# Editing a nanobody against bacterial holo-[acyl-carrier-protein] synthase

Target, bacterial holo-[acyl-carrier-protein] synthase: MIAGIGTDIVEVDRVASKLQKGDDFLKHVFSEEEIAYCSRQKNPAIHYAARWAVKEAYLKAAGVDFIGNHKLSCIGIKNELNGKPFIVLSGREADLFEQRQYKCIHVSISHTTQYAVAYVVIESER

Starting nanobody, numbered sequentially along the chain: QVQLQESGGGLVQPGGSLRLSCAASGDTSRIYFMGWYRQSPGKQRELVATIFRDGETDHVYSVKGRFTISRENAKNAWYLQMNSLKPEDTGVYYCHAFLPGFDMSWGQGTQVTVSS

This is the structural model for those sequences.
């Protein structure tokens, strides 16, 4: 059964304008693995924007009342060998997911040079 | 929208203390985390400390043990307690909030001067 659906779209330029050399706030939004992956890409801002859109889409799908209660860096994304993205929850976010008896998370990501969009669907037990 | 107002800056002698305050208004339920930045003369703005709603904090190495960030949710306010101040702590201190849409809100800044 679908427990929630969320989507988010973000301007790549907005993310790019806030990415600065030595910007310490990134570690509060992105995991070390995400930072390493995005920073190695040809257009890092596109990849940061995509991961940001996933985090916001996930929170919308989960129906959170107060977004400040969530750890953004614990809502991550990885790729299967075939390139398919999937959400990986860690720490507090994994605990909350289990407490809500959610079953699995589906994610789809698309982007242009100007925008990144993410769609998230959460399934639950009956 | 979130609006931020700093207060508590001033002139203090080396080794002294100040407490900075940041008051937030607007939809503060939409704040992911809050913090303090500072800008010393001739330098770029730098992060000083961050606080999350669950009370977890992070401080840059140069201020660990001397500065403490804290918050008071009932007043939509957070604070920077600054002890053992040094001349190199002189600068404009800005309150900061990270928001949805990969956006940020900033206060106008409060001057801290550490001098004999």
């Amino acid at each position: 059964m679908i427990a929630g659906i969320g989507t988010d779209i973000v301007e790549v330029d907005r993310v790019a304008s806030k990415l600065q050399k030595g910007d310490d706030f990134l570690k509060h939004v992105f995991s070390e693995e995400e930072i390493a992956y995005c920073s190695r890409q040809k257009n890092p801002a596109i990849h940061y924007a995509a991961r940001w859109a996933v985090k916001e889409a996930y929170l919308k799908a989960a129906g959170v009342d107060f977004i400040g209660n969530h750890k953004l860096s614990c809502i991550g994304i990885k790729n299967e060998l075939n390139g398919k993205p999937f959400i990986v929850l860690s720490g507090r976010e994994a605990d909350l997911f289990e407490q809500r008896q959610y079953k699995c998370i589906h994610v789809s990501i698309s982007h242009t040079t100007q925008y990144a969009v993410a769609y998230v669907v959460i399934e639950s037990e009956r | 929208q979130v609006q931020l107002q700093e207060s508590g800056g001033g002139l203090v002698q080396p080794g002294g203390s100040l407490r900075l305050s940041c008051a937030a208004s607007g939809d503060t339920s939409r704040i992911y985390f809050m913090g303090w930045y500072r800008q010393s003369p001739g330098k770029q703005r730098e992060l000083v400390a961050t606080i999350f709603r669950d009370g977890e904090t992070d401080h840059v190495y140069s201020v660990k043990g001397r500065f403490t960030i804290s918050r008071e949710n009932a007043k939509n306010a957070w604070y920077l307690q600054m002890n053992s101040l040094k001349p190199e702590d002189t600068g404009v201190y800005y309150c900061h909030a990270f928001l949805p849409g990969f956006d940020m809100s900033w206060g106008q800044g409060t001057q801290v001067t550490v001098s004999s």

The structures and binding effects described here may be plausible, but all were computed rather than measured.

## 1. Y32N

In the binder's CDR1, Y32 lay against target W52, L59 and L72. With Y32N, predicted binding was far weaker. The variant could not be placed reliably on the target, but asparagine was probably too short and polar to cover this hydrophobic patch.

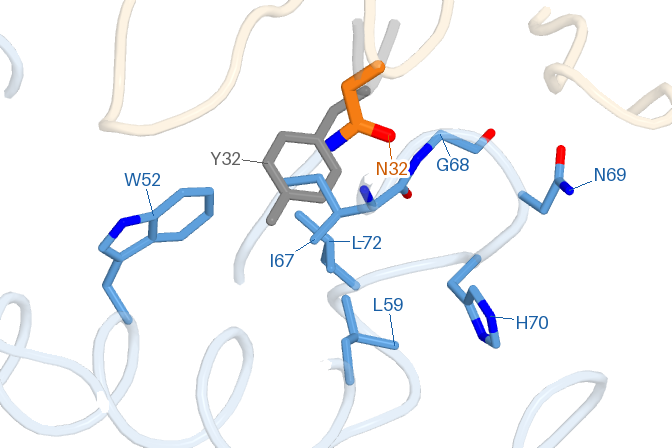
Y32N near target W52, L59 and L72, with the old side chain gray, the new one orange and target residues blue. Here and below, any dashes link polar atoms that lie close in one sampled model; the text follows the consensus of the predictions, so the two can differ.

## 2. F102W

F102W enlarged a CDR3 ring that sat among target V15, K18, F25, F30 and W52. The variant was a much poorer predicted binder. No dependable pose emerged, perhaps because the indole needed more room than the site offered.

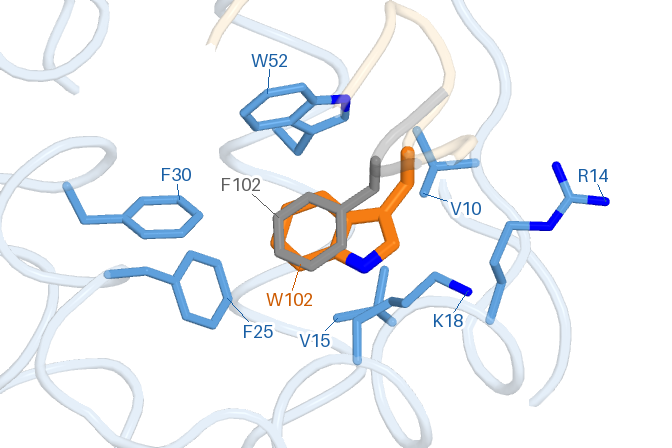
F102W among target V15, K18, F25, F30 and W52.

## 3. R53K

R53K kept the positive charge of a CDR2 residue that touched target F66 and G68. The modelled interaction got weaker. Lysine retained G68 and reached target I67, hydrogen bonding to its backbone, but left F66. Arginine's flat guanidinium may have suited that aromatic neighbour better.

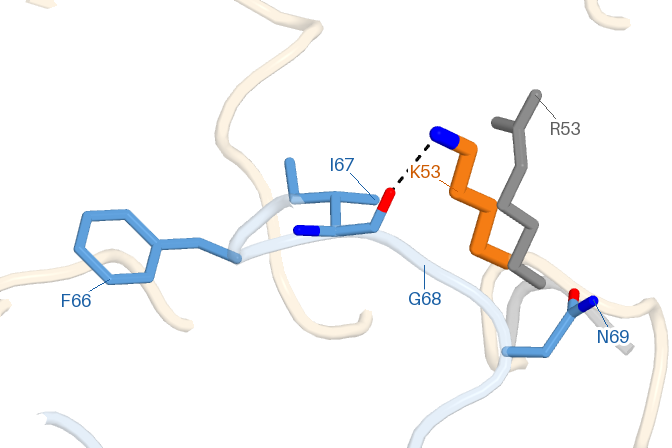
R53K beside target F66, I67, G68 and N69.

## 4. F102Y

F102Y added a hydroxyl to the binder ring lodged between target V15, K18, F25, F30 and W52. Predicted binding became far weaker. There was no trustworthy pose to inspect, though burying a polar group in largely nonpolar surroundings would plausibly be costly.

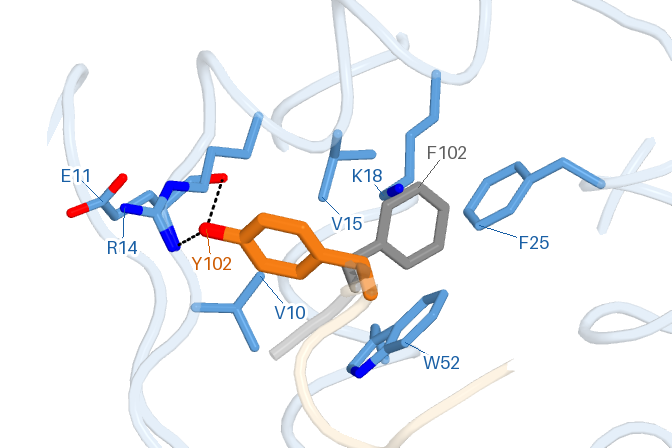
F102Y with target R14, V15, K18, F25 and W52.

## 5. F52T

The binder's F52, in CDR2, rested on target H28 before the edit F52T. This variant was a better predicted binder and became the best design so far. Threonine made no steady target contact, but binder S29 and I31 gained backbone-to-backbone hydrogen bonds with target I67 and G68, respectively, while binder M104 lost target K18. The benefit may have been indirect, through better seating of CDR1.

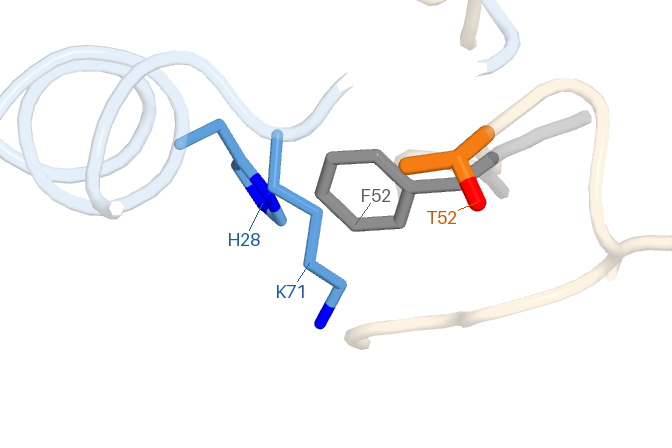
F52T near target H28 and K71.

## 6. D58W

With F52T carried forward, D58W replaced a CDR2 aspartate that formed a salt bridge with target K27. The modelled interaction got stronger, making this the best design so far. Tryptophan lay against target D24 and H28; elsewhere, binder E56 gained a salt bridge to target R92, and binder M104 reached target K21. The broad ring and these gains apparently outweighed the lost charge pair.

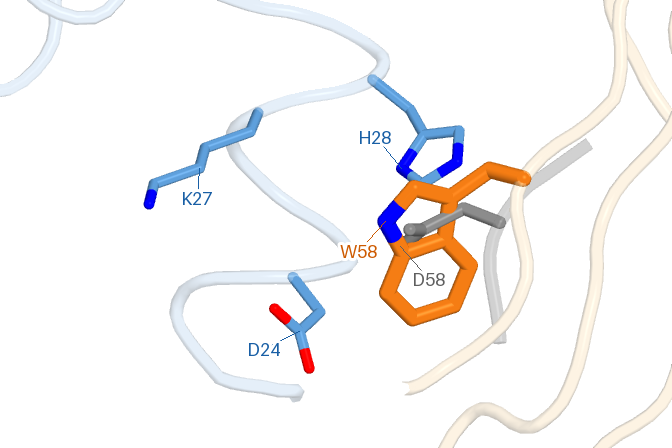
D58W alongside target D24, K27 and H28.

## 7. R30S

In the design carrying F52T and D58W, R30S shortened a CDR1 side chain that leaned on target I67. The result was expected to be a weaker binder. Serine only grazed I67, and binder D103 lost its salt bridge to target R14, although binder M104 regained target K18. Arginine's length probably supplied useful packing.

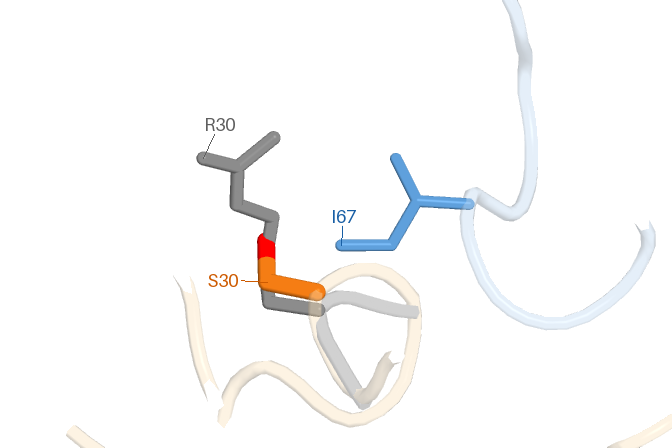
R30S next to target I67.

## 8. Y32F

Y32F removed the hydroxyl from binder Y32, which by now hydrogen bonded to target E56 and also touched W52, L59, I67 and L72. Predicted binding was weaker. Phenylalanine kept the hydrophobic neighbours but lost E56, while binder F98 and M104 parted from target L72 and K21, respectively. Beside the larger setback with asparagine, this suggested that the ring did much of the work and the hydroxyl added to it.

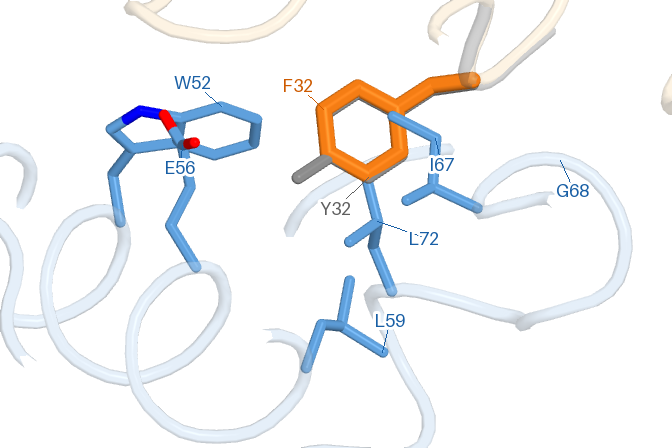
Y32F among target W52, E56, L59, I67 and L72.

## 9. F102N

Binder F102 now contacted target R14, V15, K18, F25, F30 and W52, and its backbone hydrogen bonded to K18. F102N gave a far poorer predicted binder. Its placement was uncertain, but a small amide seemed unlikely to replace the ring's nonpolar surface.

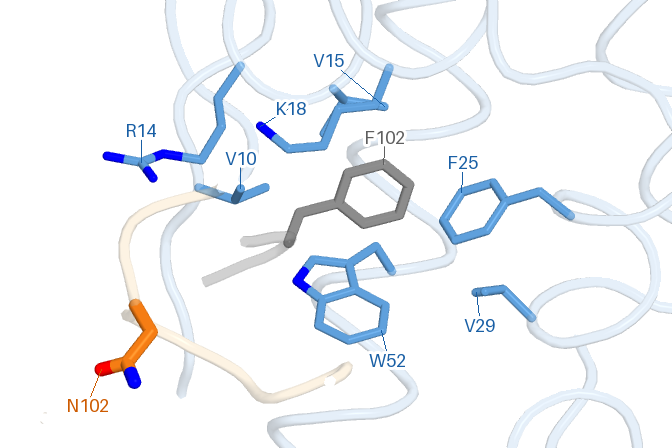
F102N, laid onto the earlier design's pose, near target V15, K18, F25 and W52.

## 10. F98I

F98I put a branched aliphatic side chain in CDR3, where the ring had spanned target F25, V29, W52 and L72. The modelled interaction got much weaker. Isoleucine reached only F25 and W52. CDR1 also lost its backbone hydrogen bonds to target I67 and G68, and binder S29 left target F66. Hydrophobicity alone seemed insufficient; the ring's reach may have helped seat both loops.

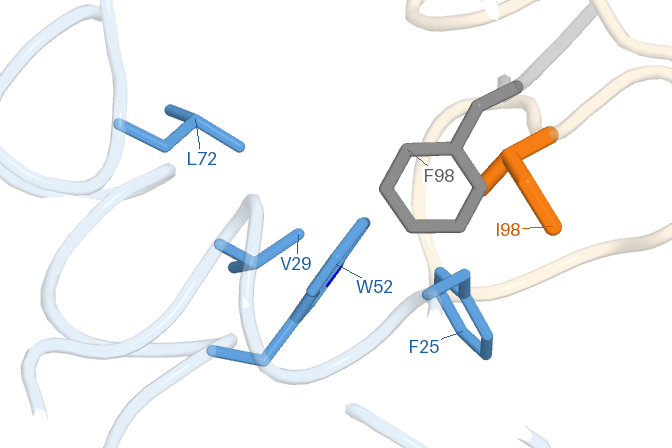
F98I facing target F25, V29, W52 and L72.

## 11. F102Y

F102Y came up again, this time alongside F52T and D58W, with the original ring touching target R14, V15, K18, F25, F30 and W52. Once more, predicted binding was far weaker. Again no reliable pose was found, suggesting that the CDR2 edits had made the hydroxyl no easier to accommodate.

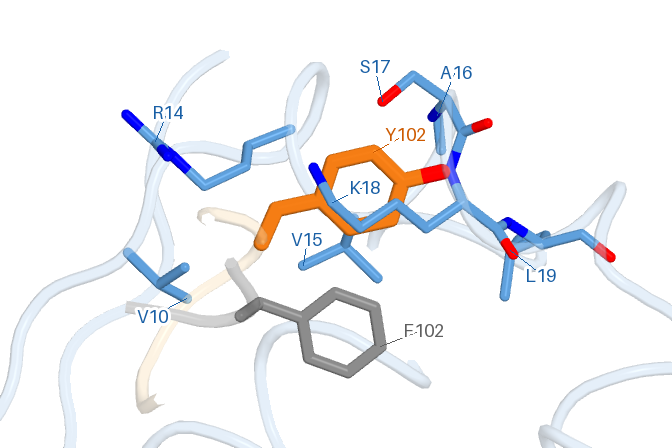
F102Y, superimposed on the earlier design's pose, near target R14, V15, K18 and L19.

## 12. F102L

F102L offered an aliphatic side chain to the same target pocket around V15, F25, F30 and W52. Predicted binding was about unchanged, and the edit was not kept. Leucine lost target F30 but gained V10 and a backbone hydrogen bond to R14. Contacts shifted around binder F33, L47 and T52, and binder E56 lost its salt bridge to target R92. The pocket apparently needed a moderately sized nonpolar group, aromatic or not.

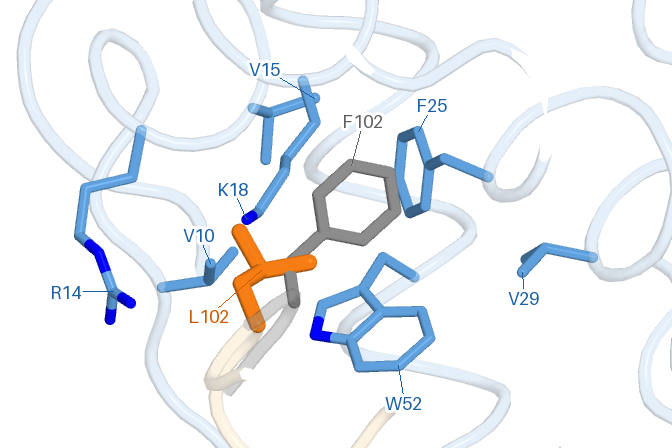
F102L among target V10, R14, V15, K18, F25 and W52.

## 13. G101N

G101N added a side chain in CDR3, where the glycine backbone hydrogen bonded to target R14 and E56. The modelled interaction stayed much the same, so glycine remained. Asparagine preserved those bonds and lay against R14, suggesting that the backbone mattered most here.

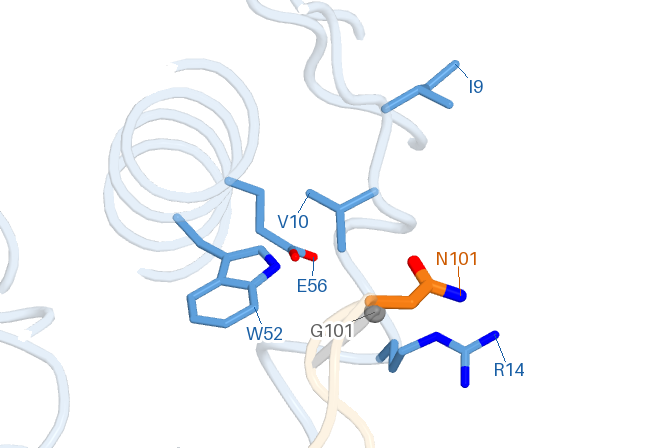
G101N near target R14, W52 and E56.

## 14. S29F

Binder S29 touched target F66 and shared a backbone hydrogen bond with I67. S29F was expected to bind about equally well and was not carried forward. Phenylalanine had the same partners, consistent with an interaction that depended little on the side chain.

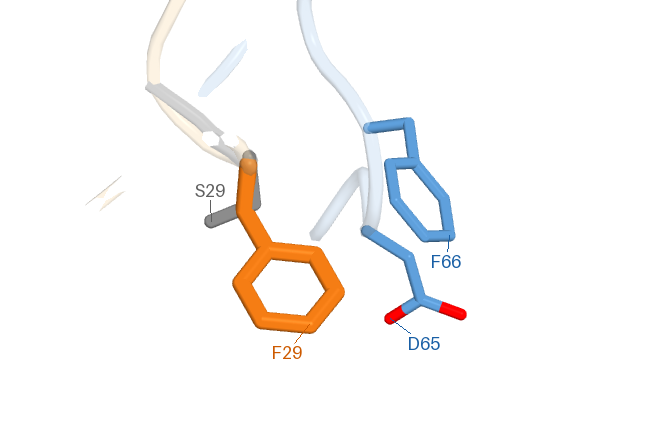
S29F beside target D65 and F66.

## 15. T52W

T52W returned an aromatic ring to binder position 52, where threonine only brushed target G68. Predicted binding was stronger, and the edit was kept. Tryptophan contacted target H28 and K71. Binder L47 also reached H28, and binder D54 gained a salt bridge to K71, while binder E56 lost its own to target R92. The indole may have bridged H28 and K71 as the original phenylalanine had not. Size alone could not explain why both a smaller and then a larger residue helped.

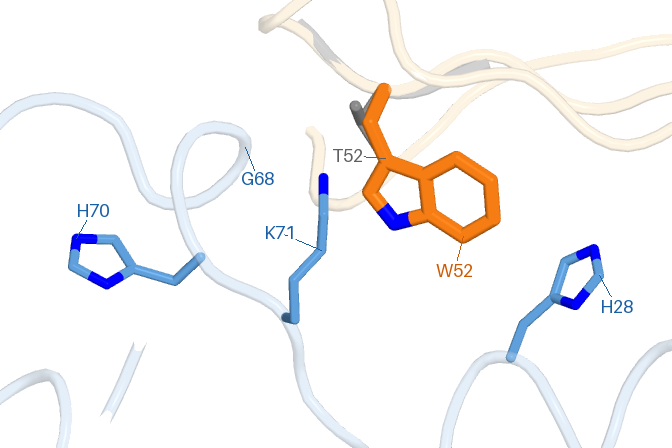
T52W with target H28, G68, H70 and K71.

## The final design and what the predictions favor

The best design overall came from variant 15: QVQLQESGGGLVQPGGSLRLSCAASGDTSRIYFMGWYRQSPGKQRELVATIWRDGETWHVYSVKGRFTISRENAKNAWYLQMNSLKPEDTGVYYCHAFLPGFDMSWGQGTQVTVSS

It differed from the start by F52W, reached through threonine, and D58W. It was a far better predicted binder, with a confidently modelled interface.

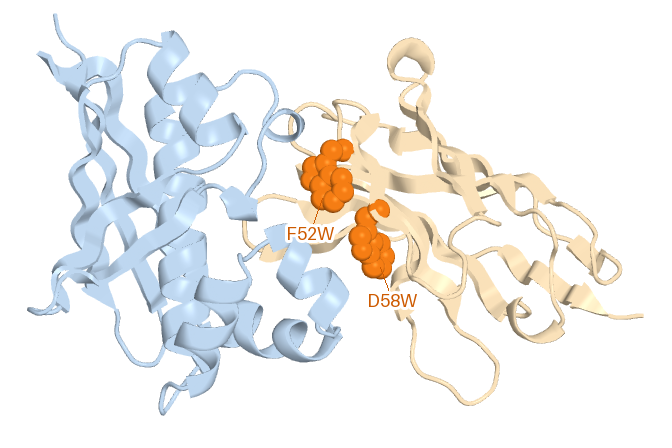
The final complex, with the target pale blue, the binder pale orange and the edited binder side chains W52 and W58 as orange spheres.

The predictions favor a hydrophobic core in which binder Y32, F98 and F102 surround target W52. Position 32 did best with tyrosine, whose hydroxyl reached target E56, and position 98 with phenylalanine rather than isoleucine. Position 102 accepted phenylalanine or leucine. In CDR2, the predictions favor tryptophans at 52 and 58 around target H28. Along the target's F66 to G68 loop, they favor arginines at binder 30 and 53, and apparently backbone hydrogen bonds from CDR1.

The larger side chains tried at binder 29 and 101 brought no predicted gain. The edits most clearly to avoid are those that remove the ring at 32 or 98, or put a polar or oversized side chain at 102.